Mutational analysis of a minibinder against a Streptococcus equi thioredoxin family protein

The target is a thioredoxin family protein from Streptococcus equi.

Target sequence: MTAKQATTSTRSVTSRDHSYRTCVQSLTKASLEEINSQSSEDRFYLLYVGRESCPFCRDFCPRLADAIQVTKAKVYYLDTEHKSKALHEFADRFHIHSIPKLLVLRQGRLIKAFDNTNTDDKALISFLEAYQNDSTSATS

Starting binder sequence: NLDFDYDNLTEEEFERVFEYMRRYFGERFMRAGNLPYDPEEELSEEEIRRIFRENLSQFVRLYRRRRRNQ

In silico complex, binder last:
């Protein structure tokens, strides 16, 4: 995205820039290199994929941040504001064609993606709870 | 209620909602969530419908917010 097109042409549903920036503080921003390395491990890796210039992301991220506060889930953030070949390859690999996305990765594979058609306010909380790395013993 | 309306759209109803939202938000908005995004690349009708269907709840939430905040 050129700076000319990113700064002047997007019609925003809301202009709450600090709201998005505040929401992503609940997440851990990660590079694609870190994501590729850490998501290859044998544990759940929760990844939010989005960008500030996308109005759908500006709507989604506050809901995600609220769910993170409730669950204390560790969620990483891939910022897609700037195009790159590596980002294109990542999107192709996991068949990601639109944002926002909330993904569960493990051992280099996509395990599950949050269903963005679900309007239940508690759906994000339930999703994060289902895919936290379990600190509870599996003896029961 | 909202979940049932959008979970149970007939194809005819989907097309009406899609055309309304497309007119309301505009073409640039309909593809704002595309990944990878290229402003010079045109998307097919099928691609735009796919993005809309995949993010229907968010389109509805944004539409309501705009109407409430006018």
């Amino acid at each position: 995205m050129t700076a000319k097109q990113a700064t002047t042409s997007t019609r925003s549903v809301t202009s709450r820039d600090h709201s998005y920036r505040t929401c992503v503080q609940s997440l851990t921003k990660a590079s694609l290199e870190e994501i590729n390395s850490q998501s290859s491990e044998d544990r759940f890796y929760l990844l939010y994929v989005g960008r500030e210039s996308c109005p759908f992301c500006r709507d989604f991220c506050p809901r995600l941040a609220d769910a993170i506060q409730v669950t204390k889930a560790k969620v990483y953030y891939l910022d897609t504001e700037h195009k790159s070949k590596a980002l294109h390859e990542f999107a192709d690999r996991f068949h990601i064609h639109s944002i926002p996305k909330l993904l569960v990765l493990r051992q280099g594979r996509l395990i599950k993606a949050f269903d963005n058609t679900n309007t239940d306010d508690k759906a994000l909380i339930s999703f994060l709870e289902a895919y936290q790395n379990d600190s509870t013993s599996a003896t029961s | 209620n909202l979940d049932f309306d959008y979970d149970n759209l007939t194809e005819e109803e989907f097309e009406r909602v899609f055309e309304y939202m497309r007119r309301y938000f505009g073409e640039r908005f309909m593809r704002a969530g595309n990944l990878p995004y290229d402003p010079e690349e045109e998307l097919s009708e099928e691609e735009i419908r796919r993005i809309f269907r995949e993010n229907l709840s968010q389109f509805v939430r944004l539409y309501r917010r705009r109407r409430r905040n006018q």

All structures and changes in binding described here are predictions, not measurements.

1. In terms of binding the target, Leu35Gln presumably makes the binder far inferior to its parent, the starting design. Leu35, in a binder loop, lies against target Thr80, Ala91, Ile96, Ser98 and Ile99 and shares a backbone hydrogen bond with His97. The mutant cannot be placed reliably, perhaps because a polar amide is costly to bury in this largely hydrophobic pocket. The parent is retained.

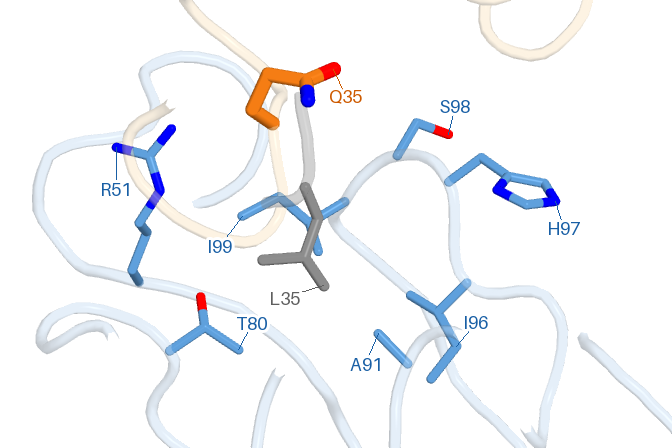
Leu35Gln, with the old side chain in gray, the new in orange, and target residues including Thr80, Ile96 and Ile99 in blue. Only one of the repeated predictions is pictured each time, with dashes for its possible hydrogen bonds; the discussion ignores those that don't recur across predictions.

2. The complex with the binder bearing Asn34Tyr, Tyr37Phe and Arg61Met is likely far looser than with the parent. In the parent's loop, the Asn34 backbone and the Tyr37 side chain engage target Arg51, while Arg61 of helix 3 forms a salt bridge with target Asp59 beside the like-charged Arg63. Methionine cannot keep that bridge, but without a dependable model of the complex, no single mutation can be blamed. All are discarded.

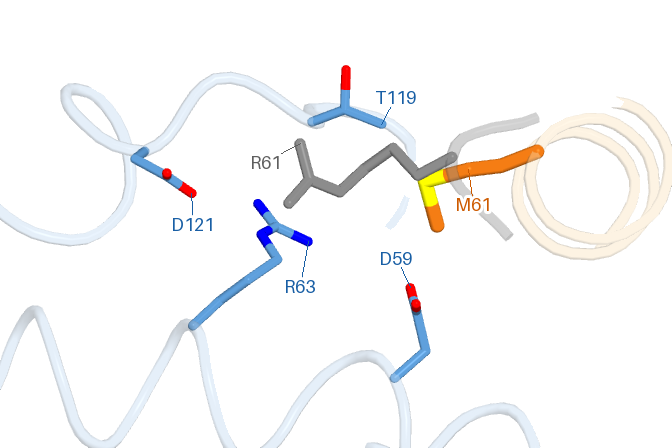
Arg61Met beside target Asp59 and Arg63.

3. When Leu35Ser, Tyr37Ser and Arg53Thr are introduced into the parent, predicted binding declines sharply. Binder Arg53, in helix 3, only grazes target Thr117, whereas Leu35 fills the pocket and Tyr37 rests on target Arg51. No convincing binding mode emerges for the mutant. This again suggests that position 35 needs a hydrophobic side chain, although the other mutations may contribute. The parent stands.

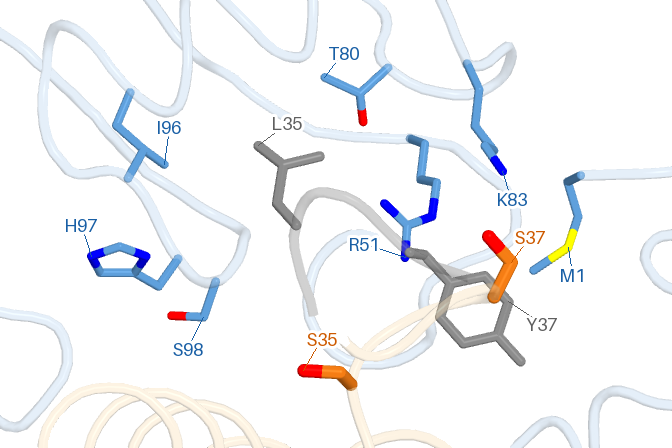
Leu35Ser and Tyr37Ser superimposed on the parent's pose, near target Arg51, Thr80 and Ile96.

4. With Ser57Gly in place, the target is expected to be engaged about as well as by the parent. Ser57 of binder helix 3 hydrogen-bonds to the backbone of target Asn116 and touches Thr119. Glycine bonds to Asn116 through its own backbone, which may compensate for the missing hydroxyl. Serine is kept.

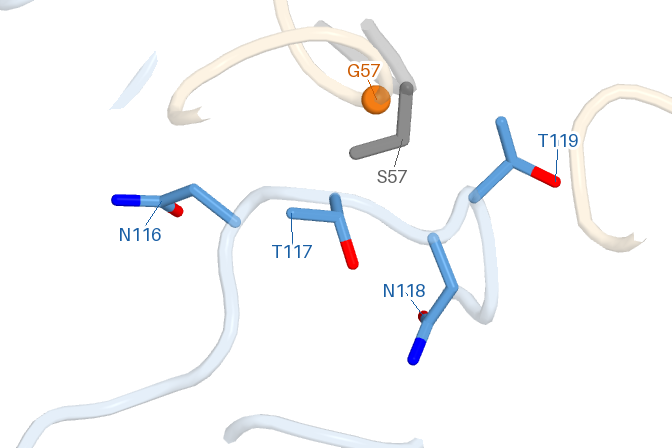
Ser57Gly near target Asn116 and Thr119.

5. For Phe29Met, Tyr37Lys and Arg66Asn, the short answer is that binding likely does not change. In binder helix 2, Met29 covers target Pro55 and Phe56 as phenylalanine does, suggesting that a flexible hydrophobic chain can replace the ring. Lys37 only brushes target Arg51 and Lys83, and position 66 makes no lasting contact in either form. Binder Pro36 gains contact with target Leu87, while binder Arg50 loses its hydrogen bond to His97. The mutations are not carried forward.

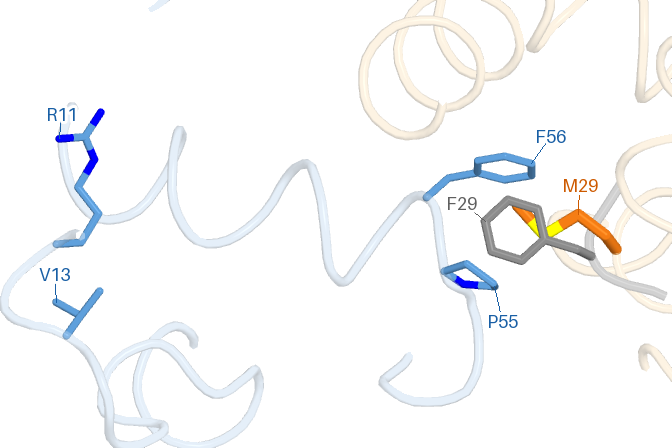
Phe29Met beside target Pro55 and Phe56.

6. As a partner for the target, the Gln58Ser binder is presumably far superior to the parent. Gln58, in helix 3, leans on target Asn116; serine instead sits against target Phe56 and Asp59 and hydrogen-bonds to the latter. The short side chain probably fits this surface more closely, with its hydroxyl well placed to donate to the carboxylate. The gain comes despite loss of the hydrogen bond from binder Arg50 to target His97. This design becomes the parent.

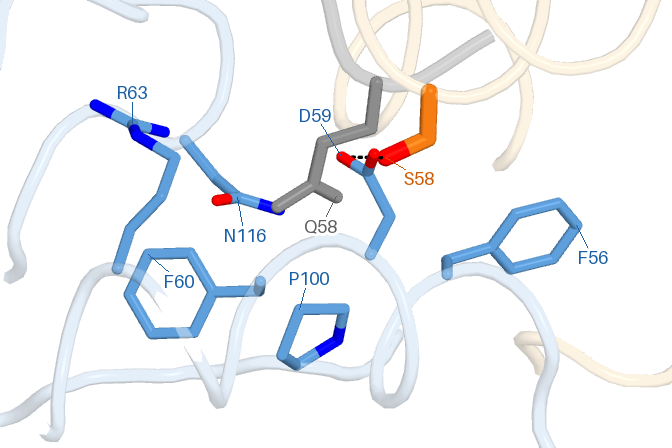
Gln58Ser among target Phe56, Asp59 and Asn116.

7. The complex formed by the target and the binder bearing Phe59Ala is likely tighter than with the parent. Phe59 of binder helix 3 presses on target Phe56, which alanine scarcely reaches, but nearby binder Leu62 gains packing against target Pro55. Removing the ring may let the helix settle against the target, so that giving up a contact is worthwhile. Ala59 joins Ser58 in the new parent.

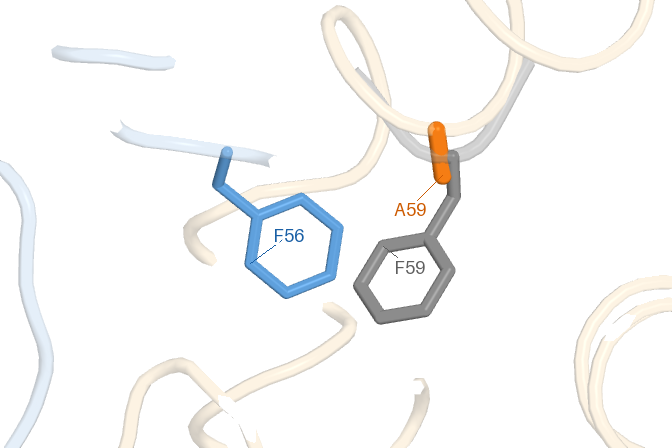
Phe59Ala next to target Phe56.

8. When Asn34Gly, Leu35Phe and Pro36Phe enter the parent's loop, modelled binding improves. Gly34 preserves the backbone hydrogen bond to target Arg51. Phe35 stays in the pocket and extends to target Val49, leaving His97 and Ser98, while its backbone bonds to Arg51 and Thr80 instead of His97. Phe36 retains proline's contact with target His88 and adds Lys83 and Leu87. Elsewhere, binder Arg50 regains its bond to target His97, and binder Glu54 settles against Ser98. Fuller hydrophobic coverage is a plausible cause, although the mutations cannot be credited separately. All three pass into the parent.

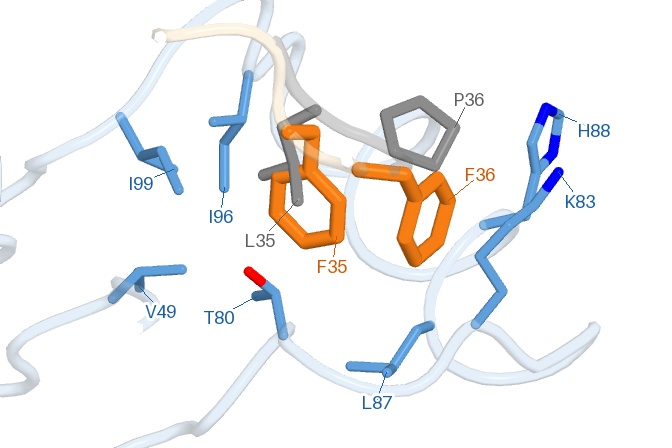
Leu35Phe and Pro36Phe with target Val49, Lys83, Leu87 and His88.

9. With Arg16Glu in binder helix 1, the target is predicted to be engaged far less well than by the parent. Neither side chain makes persistent contact with the target, so the contacts do not explain the loss. The charge reversal might disturb the binder's fold or its long-range electrostatics. Arginine is retained.

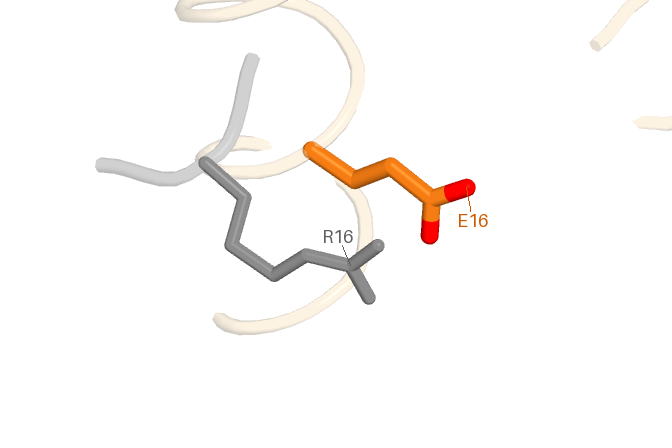
Arg16Glu in the binder, with no target residue near enough to show.

10. In brief, Leu62Ile likely leaves binding unchanged. Leu62 of binder helix 3 touches target Pro55, Phe56 and Asp59, and isoleucine gives up only Asp59. The hydrophobic contacts, which both isomers supply, appear to matter more here. The parent keeps leucine.

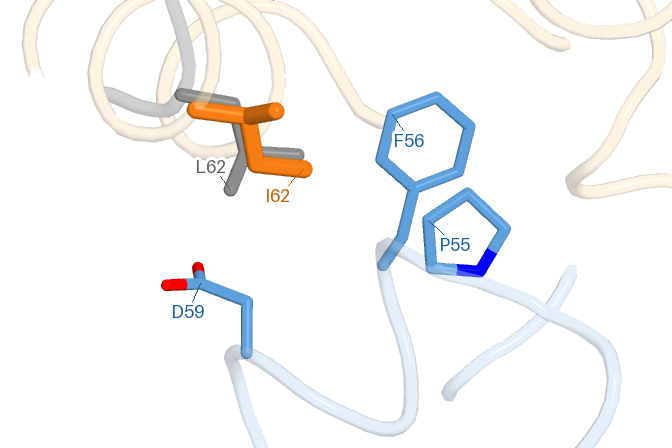
Leu62Ile beside target Pro55, Phe56 and Asp59.

11. In terms of binding, Arg50Thr presumably leaves the binder on par with the parent. Arg50, in helix 3, both rests against and hydrogen-bonds to target His97, whereas threonine keeps only the packing. That bond seems dispensable, in agreement with its loss in designs 5 and 6. The mutation is not adopted.

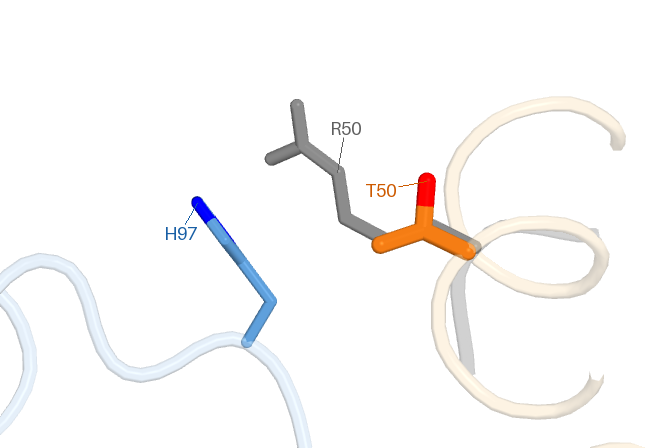
Arg50Thr next to target His97.

12. The complex with the binder bearing Phe29Ile is likely much looser than with the parent. Isoleucine makes only glancing contact with target Pro55 and Phe56, which phenylalanine covers, and binder Leu62 also loses Pro55. Since methionine maintains the packing in design 5, reach and shape probably matter more than aromaticity: isoleucine is shorter and branches close to the backbone. Phe29 stays.

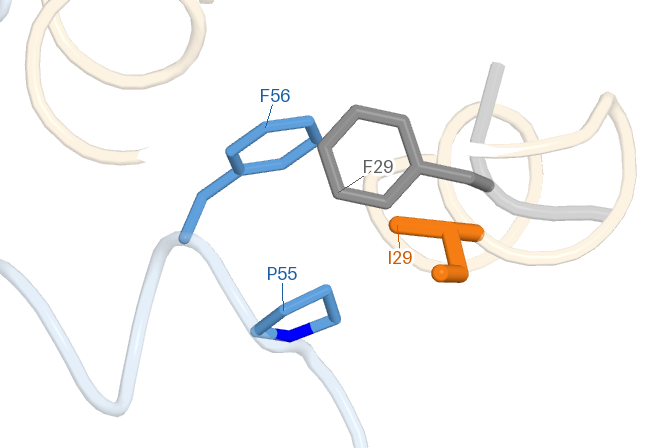
Phe29Ile with target Pro55 and Phe56.

13. When Phe35Trp, Phe36Tyr and Glu54Tyr are introduced, binding is predicted to decline. Trp35 adds target Phe90 and His97 to its neighbors, but its backbone bonds to His97 rather than Arg51 and Thr80. Tyr36 adds a hydrogen bond to target His88. In helix 3, Tyr54 bonds to the backbone of target Pro100 but forfeits glutamate's salt bridge with Lys101 and hydrogen bond to Ser98. Binder Ile51 also leaves target Ser98, and binder Ser57 loses its bond to Asn116. These losses may outweigh the added contacts, though no mutation is tested alone. The parent is unchanged.

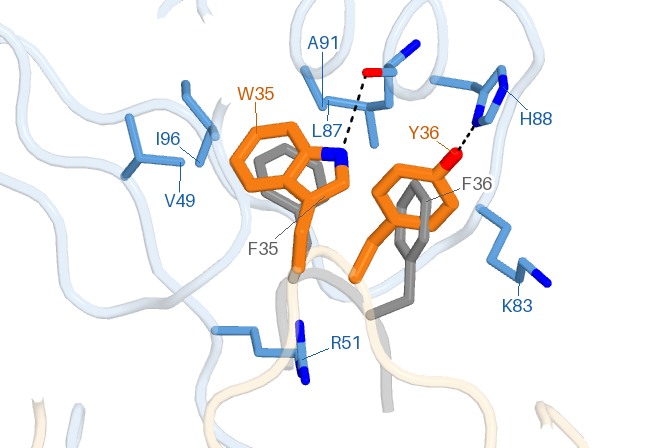
Phe35Trp and Phe36Tyr among target Val49, Leu87, His88 and Ile96.

14. With Met30Leu, Ser57Gly and Leu62Ile in place, the target is likely engaged about as well as by the parent. Leu30 of binder helix 2 skims target Phe56, where methionine has no stable contact. Gly57 again bonds to the backbone of target Asn116, and Ile62 touches target Phe56 and Asp59 but not Pro55. Binder Asp7 gains hydrogen bonding to target Thr119, the Phe35 backbone exchanges target Thr80 for His97, and binder Arg61 loses its bridge to Asp59. Gains and losses apparently balance, and the parent is kept.

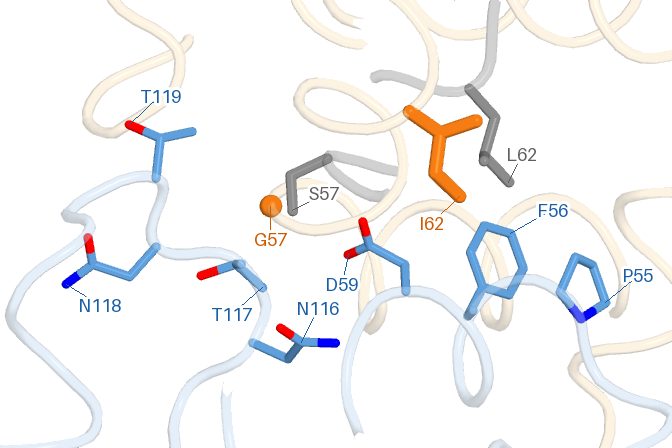
Leu62Ile and Ser57Gly with target Pro55, Phe56, Asp59 and Asn116.

15. The short answer for Ala32Lys, Ser57Gly and Arg66Tyr is that binding is likely far worse. Ala32, in the binder loop, lies on target Pro55 and bonds through its backbone to Arg51; lysine does neither. Gly57 merely grazes target Thr119, and position 66 still lacks a regular partner. The binder shifts, bringing its Tyr6 onto target Thr119 and its Phe25 and Phe35 onto Pro55. Its Phe29 leaves target Phe56, and its Gly33 and Gly34 lose their backbone bonds to Ile99 and Arg51, respectively. Because Ser57Gly is tolerated elsewhere, the long, charged lysine is the likeliest cause, though unproven. None is retained.

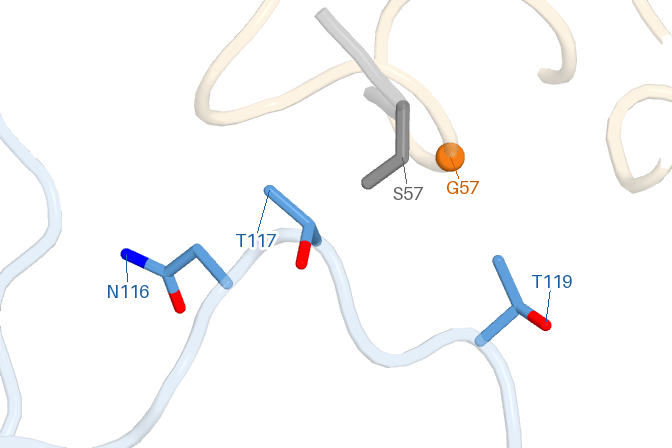
Ser57Gly near target Asn116, Thr117 and Thr119.

16. As regards binding, Glu46Asp presumably makes the binder comparable to the parent. This helix 3 position has no sustained target contact with either residue, and its charge is conserved. Binder Arg61 gains packing against target Asp59 without evident benefit. Glutamate remains.

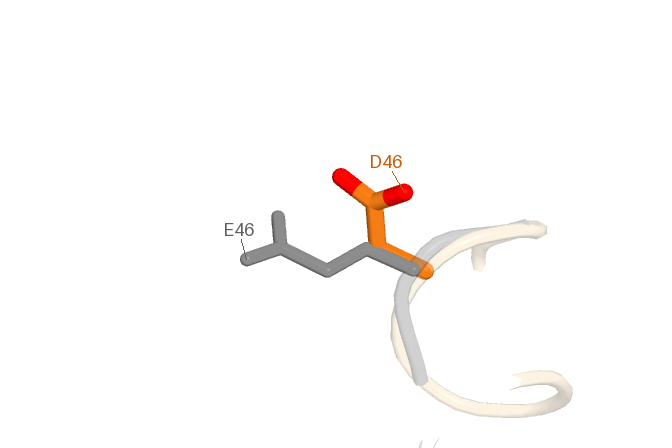
Glu46Asp in the binder, with no target residue close enough to appear.

17. The complex formed with the binder bearing Ala59His is likely far looser than with the parent. Histidine restores packing on target Phe56, which alanine hardly meets, but binder Leu62 loses target Pro55 and Asp59. Together with design 7, this suggests that a ring at binder position 59 props helix 3 away from the surface. Alanine is kept.

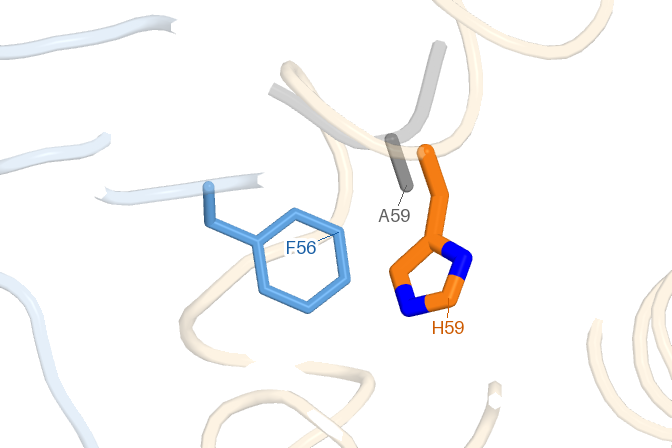
Ala59His next to target Phe56.

The best binder overall is design 8, which carries Asn34Gly, Leu35Phe, Pro36Phe, Gln58Ser and Phe59Ala. It is predicted to bind far better than the starting design, and its interface is modelled with confidence.

Final binder sequence: NLDFDYDNLTEEEFERVFEYMRRYFGERFMRAGGFFYDPEEELSEEEIRRIFRENLSSAVRLYRRRRRNQ

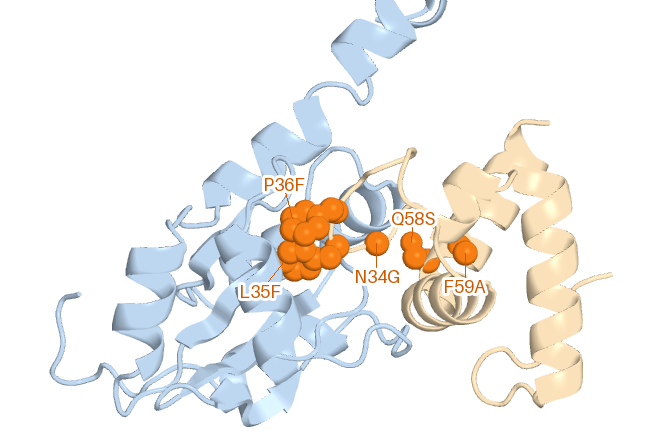
The final complex, with the target in pale blue, the binder in pale orange and side chains that differ from the start as orange spheres.

The predictions favor a binder that covers two hydrophobic regions of this target. The pocket lined by Val49, Leu87, Ala91, Ile96 and Ile99 takes a hydrophobic residue at binder position 35. The preferred loop combines Gly34, Phe35 and Phe36, follows a small Ala32, and offers backbone hydrogen bonds to target Arg51, Thr80 and Ile99. The patch formed by target Pro55 and Phe56 takes phenylalanine, or apparently methionine, at binder position 29 and leucine or isoleucine at 62, with alanine leaving room at 59.

Around these regions, the models favor a short hydrogen-bond donor, Ser58, facing target Asp59. Binder Arg61 and Arg65 also pair with Asp59, while binder Glu54 and Asp38 pair with target Lys101 and Lys83, although these salt bridges are not tested individually. Binder positions 46, 50 and 57 tolerate the substitutions tried singly. The predictions disfavor a polar residue at 35, isoleucine at 29, a ring at 59 and charge reversal at 16. Less certainly, because the evidence comes from combined mutations, they also argue against lysine at 32 and against enlarging the loop's rings while giving up Glu54.